# Shaping a minibinder against a DUF4369 domain

The surface this binder covers is largely helical, bordered by strands and loops, and mixes aromatic side chains with charged ones. It belongs to a DUF4369 domain-containing protein from Flavobacteriales.

Target sequence: MKLYYILFLLFIIGCVDESQKSTINLDVKGLKKGTLVLKKLSDSSFVKLDSFIVNSGDKINFSLLLDQPEMLFIDLKLNEGSDIKTLNFFAEKSKMDIVTNLENFGYELVVKGSKNDSIYRNYISLNKKFNDQKLDLFKRSFEKSKSNDLDSLKIIEDLVVNINKRQFLHNANFAVRNSEFELSPYIAVTDLYESKKILDTVYKSLSARIKNSKYAKQLKSIID

The starting binder has 64 residues and three helices: DIIKSFLRSFPNPNKTGDPDVRALRLAKFRQEVKELVRRAKGGGDRPIVLFLRIVMEEVEELEE

The predicted pose of the binder on its target:
């Protein structure tokens, strides 16, 4: 009798899940001195999770308990400036390695150790193509406005509307195709909210695990 | 109208009554507009940069 209890206790002890602990190694090329703050959105405001004071040559790391994959933010404040630079990334319960540089903090970014972030970076890259086309059209509209070329301004507006429609459809399909990941309801909440039919479609596509996630609960809340 | 159409594809924090969703969209909107400002400055498009900074300042006032 007591021997079975000992074997059972050893089995239970061996089930402790260290994978809930997440670590982040950050390399910011060109950074000599500054303060880094890791934070998350909770209850409509940012909550500080960790901080790191950087001196030249320091290896930057953060350690946290992550309940589920979610978007996290890192602020950088330089000692001699008032501006705060921010990067965001989709964190997972894992060891994550982030590489960026000071000049383009968070805009030139490589994240290893998060499947959600890998898929999200692809989503950003595809959306950048749409946004580049719209930015070029927006620049051209200033030129046509200076010459009072109203016909060209109308054409440019129609092109932007068409790009927006194609981009929305692309993003909707992307969210449905990735419904096994927490980034799917995140995309719906942030980018697809103009169509309640599309929000409902994304929600219904989610697996049971993802329906219990933070962003899926937010998605359900805005549908209801 | 071109400006309105251009901004339509960015998250709008004002199109929700849920404060958690508003904060999420605001954070994403700030990052996306800052990226456009960064890219526009590299192209020498000062009127666009000034416009985008004004948009960013109004959004930051909402975050207050």
């Amino acid at each position: 009798m007591k021997l079975y209890y000992i074997l059972f206790l050893l089995f239970i002890i061996g089930c402790v899940d260290e994978s809930q602990k997440s670590t982040i190694n950050l390399d910011v090329k060109g950074l000599k001195k500054g303060t880094l703050v890791l934070k998350k959105l909770s209850d409509s405001s940012f909550v500080k999770l960790d901080s790191f004071i950087v001196n030249s040559g320091d290896k930057i790391n953060f350690s946290l308990l992550l309940d589920q994959p979610e978007m996290l933010f890192i602020d950088l404040k330089l000692n001699e400036g008032s501006d705060i630079k921010t990067l965001n990334f989709f964190a997972e319960k894992s060891k994550m390695d982030i590489v960026t540089n000071l000049e383009n903090f968070g805009y030139e970014l490589v994240v290893k150790g998060s499947k959600n972030d890998s898929i999200y970076r692809n989503y950003i890259s595809l959306n950048k193509k749409f946004n580049d086309q719209k930015l070029d059209l927006f620049k051209r509209s200033f030129e046509k406005s200076k010459s009072n070329d109203l016909d060209s301004l109308k054409i440019i507006e129609d092109l932007v509307v068409n790009i927006n429609k194609r981009q929305f459809l692309h993003n909707a399909n992307f969210a449905v195709r990735n419904s096994e990941f927490e980034l799917s309801p995140y995309i719906a909440v942030t980018d697809l909210y103009e169509s309640k039919k599309i929000l409902d479609t994304v929600y219904k596509s989610l697996s049971a695990r993802i329906k219990n996630s933070k962003y899926a609960k937010q998605l359900k809340s805005i549908i209801d | 109208d071109i400006i309105k159409s251009f901004l339509r594809s960015f998250p709008n924090p004002n199109k929700t009554g849920d404060p958690d969703v508003r904060a999420l969209r605001l954070a994403k909107f700030r990052q996306e507009v800052k990226e456009l400002v960064r890219r526009a400055k590299g192209g020498g498009d000062r009127p666009i940069v000034l416009f985008l900074r004004i948009v960013m300042e109004e959004v930051e006032e909402l975050e207050e």

All structures and binding outcomes here come from computational prediction, not measurement. Each variant is built on and compared with the reference, the best design so far. Mutated residues are the binder's, and the partners they contact are the target's.

## Variant 1

Q: Ser9 hydrogen-bonds to Lys134, while Leu24 in helix 2 nestles among Leu41, Tyr186, Thr190 and Tyr215. What do S9Q and L24F do?

A: The modelled interface deteriorates sharply, leaving no reliable binding arrangement. Phenylalanine may be too bulky for that pocket, though glutamine could also be responsible.

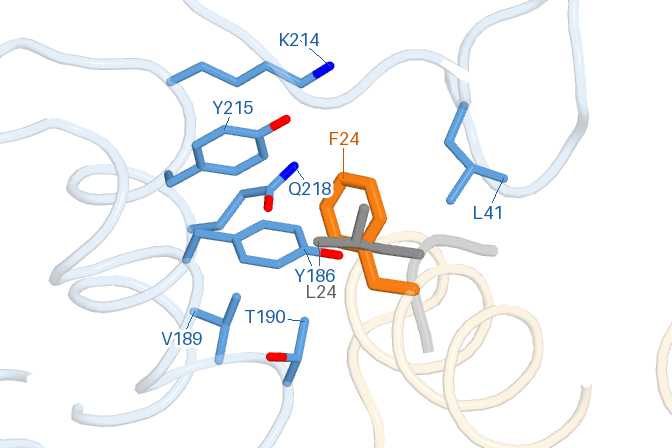
L24F near target Leu41, Tyr186 and Tyr215, with the old side chain gray, the new orange and target residues blue. In every panel, a dashed line is a polar contact in that particular model; only those that persist from model to model count as bonds in the text.

## Variant 2

Q: Ile2 touches Ser141, Ile156 and Glu157. Arg39 pairs with Asp132 but sits near positive Lys128. How do I2M and R39E fare?

A: The modelled interface holds about level. Met2 moves to Phe142, while Glu39 pairs with Lys128 and touches Leu135. Now near negative Asp132, it probably trades one repulsion for another.

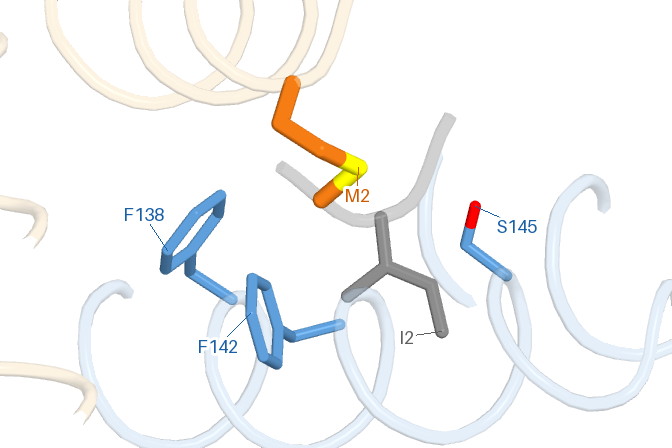
I2M near target Phe138 and Phe142, with the old binder overlaid on the new pose.

## Variant 3

Q: Loop residue Lys15 rests on Tyr193. Asp20 lies against like-charged Asp43 and bonds to Ser44's backbone. What follows from K15I and D20Q?

A: The modelled interface deteriorates. Ile15 keeps Tyr193, and Gln20 hydrogen-bonds to Asp43 and Gln218 instead of Ser44. Contacts lost from binder Ile2 and Ile3 may outweigh the relieved repulsion.

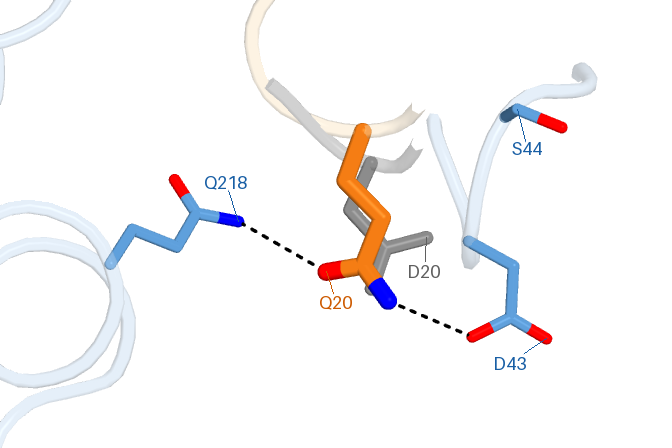
D20Q with target Asp43, Ser44 and Gln218.

## Variant 4

Q: Leu24 occupies its pocket by Tyr215, and Ile48 in helix 3 meets Phe138, Lys139 and Phe142. What about L24F with I48L?

A: Again the modelled interface deteriorates severely, with no dependable placement of the binder. Suspicion falls on L24F, shared with variant 1, although it is never tested alone.

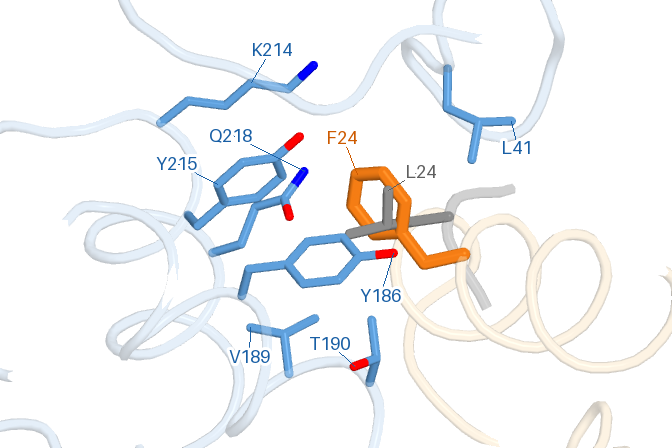
L24F among target Leu41, Tyr186, Thr190 and Tyr215.

## Variant 5

Q: Ile3 contacts Phe138, and Ala23 touches Leu41 and Ser44. How does the design take I3L and A23P?

A: These mutations make the modelled interface deteriorate. Leu3 finds no steady partner, and Pro23 touches Leu41 and Phe46. Lacking a backbone amide hydrogen, proline may also strain helix 2.

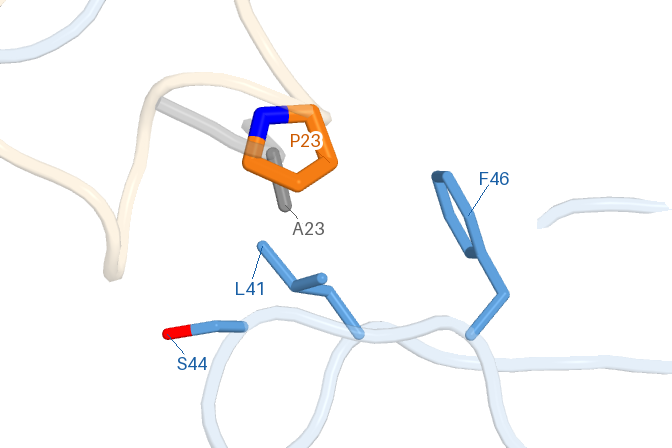
A23P beside target Leu41, Ser44 and Phe46.

## Variant 6

Q: Lys15 leans on Tyr193, and Arg39 forms a salt bridge with Asp132 near Lys128. What happens with K15S and R39H?

A: The modelled interface is essentially unchanged. Ser15 still reaches Tyr193, and His39 touches Leu135. Losing an attraction and a repulsion together may roughly cancel.

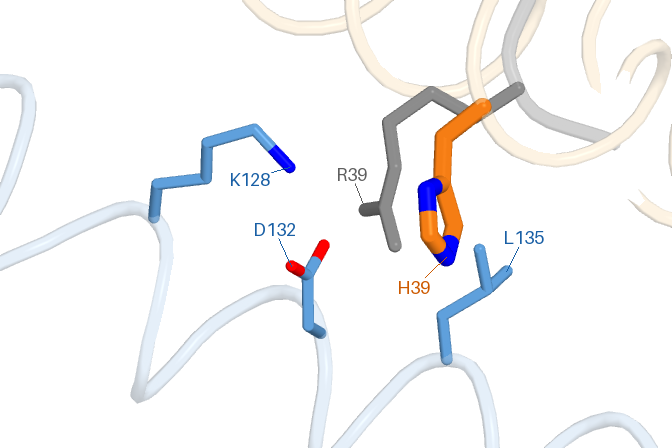
R39H near target Lys128, Asp132 and Leu135.

## Variant 7

Q: In helix 1, Phe6 lies against Lys134, Leu135 and Phe138, and Arg8 pairs with Glu194. Where do F6L and R8P lead?

A: The modelled interface deteriorates. Leu6 touches Phe138 and Val160, and Pro8 meets Asn164. Plausible costs are the lost aromatic ring, the lost salt bridge and a proline within the helix.

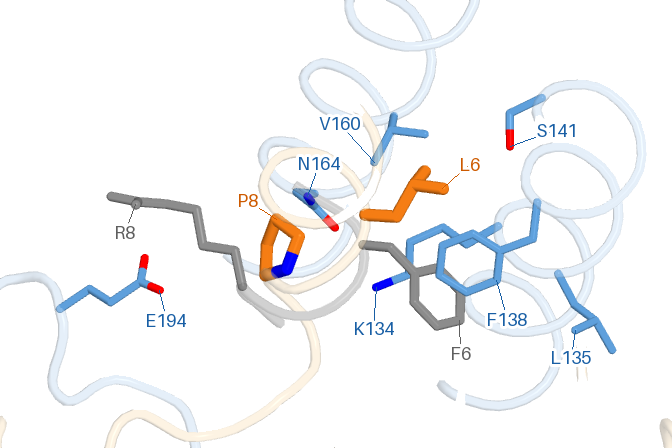
F6L and R8P near target Phe138, Val160, Asn164 and Glu194.

## Variant 8

Q: Leu24 contacts Leu41, Tyr186, Thr190 and Tyr215, while Glu35 rests on Tyr107. What comes of L24R and E35D?

A: Here the modelled interface deteriorates. Arg24 hydrogen-bonds to Gln218 but loses Tyr215, and Asp35 stays on Tyr107. A long, charged side chain probably suits this largely nonpolar pocket poorly.

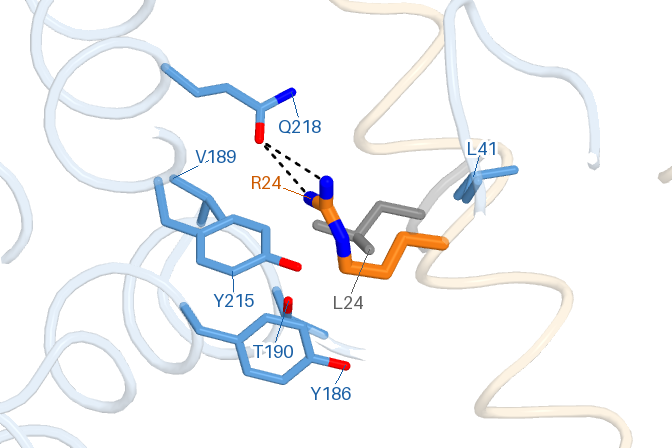
L24R among target Leu41, Tyr186, Tyr215 and Gln218.

## Variant 9

Q: Asp20 contacts Asp43 and Ser44, one helical turn from Leu24 in its pocket. What results from D20Y with L24R?

A: The modelled interface deteriorates steeply. Tyr20 lies against Asp43 and Gln218, while Arg24 again bonds to Gln218 and misses Tyr215. The pocket mismatch may recur, perhaps with crowding between two large side chains.

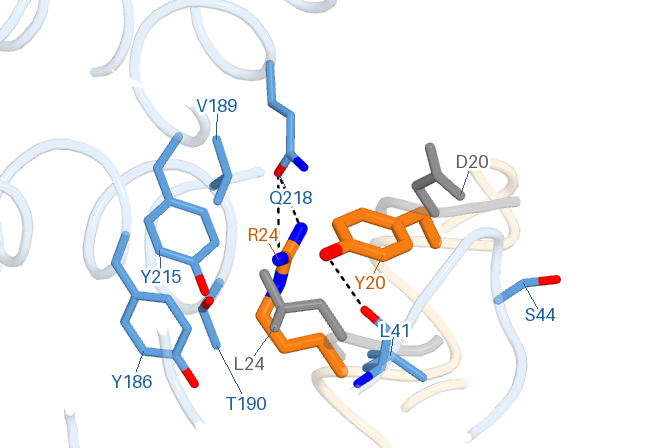
L24R and D20Y near target Leu41, Tyr215 and Gln218.

## Variant 10

Q: Glu35 touches Tyr107, and Arg39 sits between Lys128 and Asp132. What is the effect of E35F and R39E?

A: The modelled interface improves, and this variant becomes the reference. Phe35 contacts both Tyr107 and Ile124, while Glu39 pairs with Lys128 and touches Asp132 and Leu135. Variant 2, which also contains R39E, holds level, so the added nonpolar packing is the likelier source, though it is not isolated.

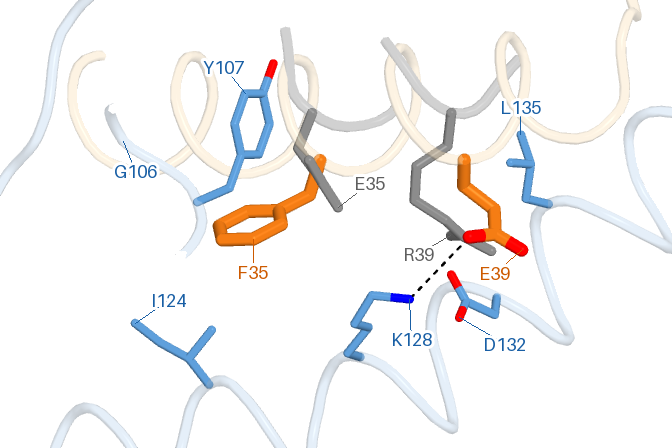
R39E and E35F with target Tyr107, Ile124, Lys128 and Asp132.

## Variant 11

Q: Loop residue Asn12 has a backbone hydrogen bond with Tyr193. Arg38 bonds to Asn104, touches Tyr107 and pairs with Glu108. How do N12S and R38Y perform?

A: The modelled interface deteriorates markedly. Ser12 keeps the backbone bond and Tyr38 keeps all three partners, but the salt bridge becomes a hydrogen bond. Binder Phe35 also loses Ile124. This loop may need a positive partner.

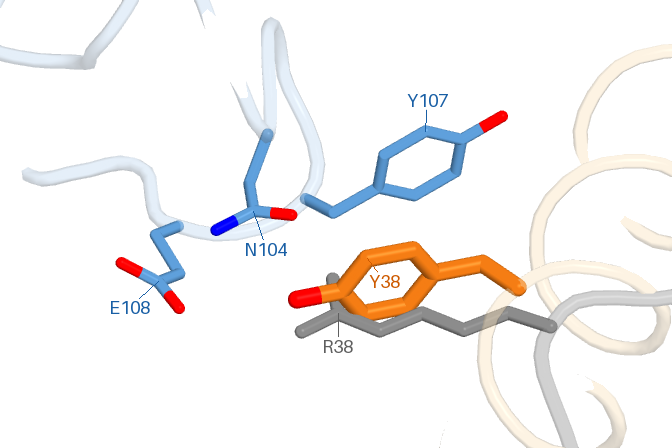
R38Y with target Asn104, Tyr107 and Glu108.

## Variant 12

Q: Val21 touches Ile222, and Lys34 lies along Tyr107. What do V21I and K34T bring?

A: Little changes in the modelled interface, so the reference stands. Both contacts persist, and Thr34 adds a backbone hydrogen bond with Tyr107. These positions seem to allow some latitude.

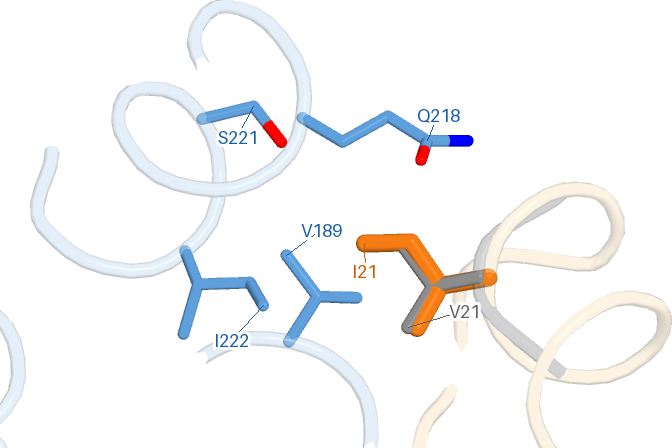
V21I near target Val189, Gln218 and Ile222.

## Variant 13

Q: Ala27 faces Phe73, and Phe35 contacts Tyr107 and Ile124. What happens under A27E and F35Y?

A: The modelled interface deteriorates badly. Glu27 puts a charge against Phe46 and Phe73. Tyr35 leaves its nonpolar partners to touch Lys128 and hydrogen-bond to Asp132. Either could reflect the cost of adding polarity at a greasy site.

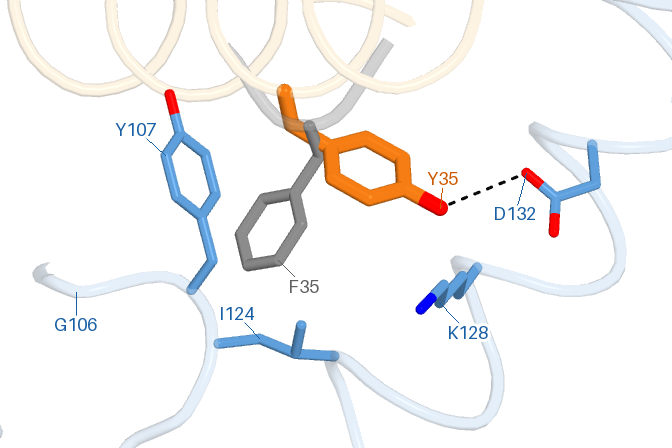
F35Y near target Tyr107, Ile124, Lys128 and Asp132.

## Variant 14

Q: Phe6 rests against Phe138, and loop residue Asp45 forms a salt bridge with Lys139. How do F6R and D45I turn out?

A: The modelled interface deteriorates greatly. Arg6 keeps Phe138, bonds to Ser141 and pairs with Glu157, while Ile45 merely touches Lys139. The new polar links apparently cannot make up for the aromatic ring and the old salt bridge.

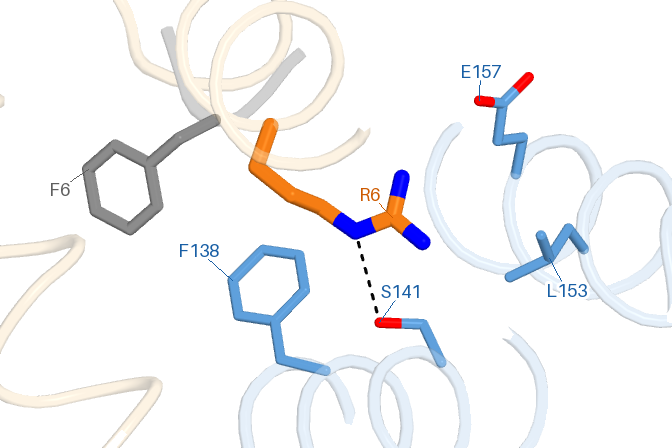
F6R with target Phe138, Ser141 and Glu157.

## Variant 15

Q: Ser9 has a backbone hydrogen bond with Lys134. Arg25 bonds to Val189's backbone and lies against Thr190 and Tyr193. What follows from S9G and R25T?

A: The modelled interface deteriorates substantially. Both new residues only graze the target. Threonine is probably too short to replace arginine, and glycine may loosen helix 1.

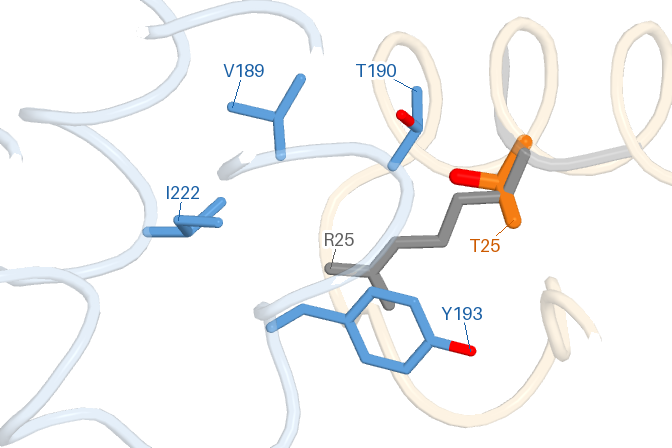
R25T near target Val189, Thr190 and Tyr193.

## Variant 16

Q: Asp20 bonds to Ser44 beside negative Asp43, and Glu32 sits near negative Asp191. What do D20Y and E32I do?

A: The modelled interface improves, giving a new reference. Tyr20 spreads across Leu41, Asp43 and Gln218, while Ile32 only brushes Asn131. Removing two repulsions plausibly helps, even though binder Leu24 loses Tyr186 and Thr190. The contrast with variant 9 suggests that Tyr20's value depends on the accompanying residues.

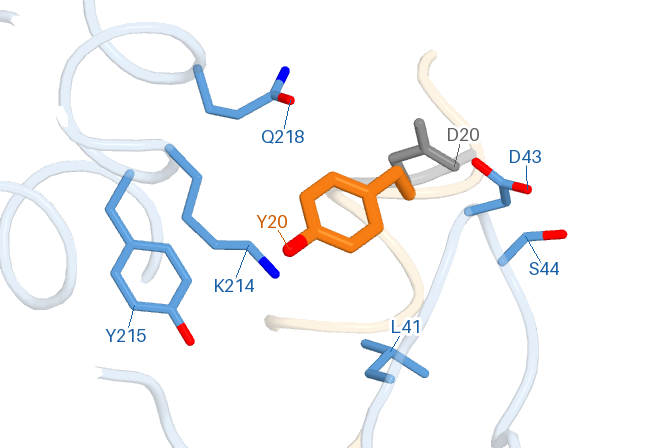
D20Y with target Leu41, Asp43 and Gln218.

## Variant 17

Q: Loop residue Pro11 skims Asp191 and Tyr193, while Arg25 engages Val189, Thr190 and Tyr193. What about P11M and R25V?

A: The modelled interface deteriorates heavily. Met11 makes scant contact, and Val25 keeps Thr190 and Tyr193 but cannot bond to Val189. As in variant 15, losing arginine's reach is a likely cause.

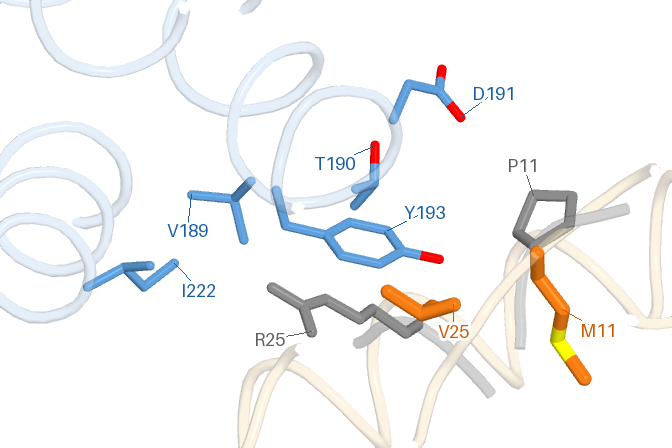
R25V and P11M near target Val189, Thr190 and Tyr193.

## Variant 18

Q: Asn12 has its backbone bond with Tyr193, and Lys28 forms a salt bridge with Asp191. How do N12L and K28H fare?

A: With this pair the modelled interface improves, and both mutations are kept. Leu12 has no steady partner, while His28 lies against Thr190 and Asp191 and hydrogen-bonds to the latter. Binder Ser5 and Arg8 gain links to Ser141 and Glu157. The ring may fit more snugly than lysine, but neither mutation is isolated.

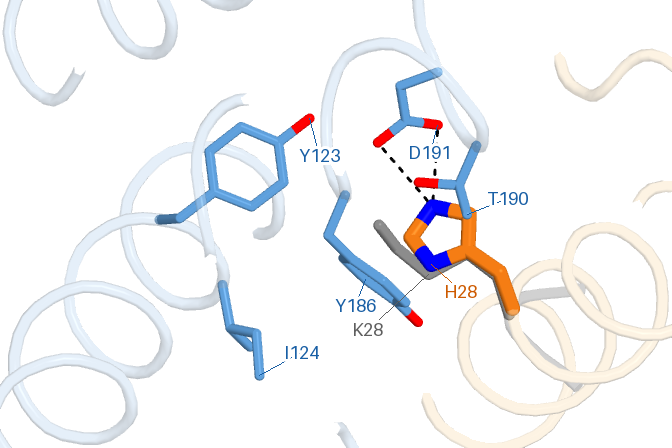
K28H near target Tyr186, Thr190 and Asp191.

## The resulting design

Variant 18 is the best overall, carrying N12L, D20Y, K28H, E32I, E35F and R39E. Its predicted interface is confident and far better than the starting one.

Final sequence: DIIKSFLRSFPLPNKTGDPYVRALRLAHFRQIVKFLVREAKGGGDRPIVLFLRIVMEEVEELEE

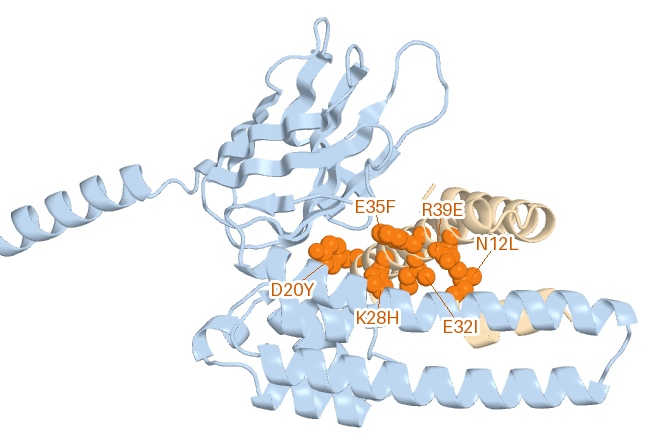
The final complex, with the target pale blue, the binder pale orange and side chains differing from the start as orange spheres.

## What this target wants

Because mutations come in pairs, single-position preferences are inferences. Along binder helix 2, the predictions favor nonpolar packing: Tyr20 and Leu24 against target Leu41, small Ala27 against Phe73, and Phe35 against Tyr107 and Ile124. Helices 1 and 3 cover target Phe138 and Phe142 with nonpolar side chains, including binder Phe6, Ile48 and Phe51.

The favored polar links join binder Arg25 to Val189's backbone, His28 to Asp191, Arg38 to Glu108 and Asp45 to Lys139. Binder position 39, between opposite charges, accepts several side chains.

The predictions argue against phenylalanine or arginine at binder position 24, short residues at 25, replacing Phe6 or Arg38, added polarity at 27 or 35, and prolines in helices. They lean toward uncharged residues at 20 and 32, which face target Asp43 and Asp191, with Leu24 left in place.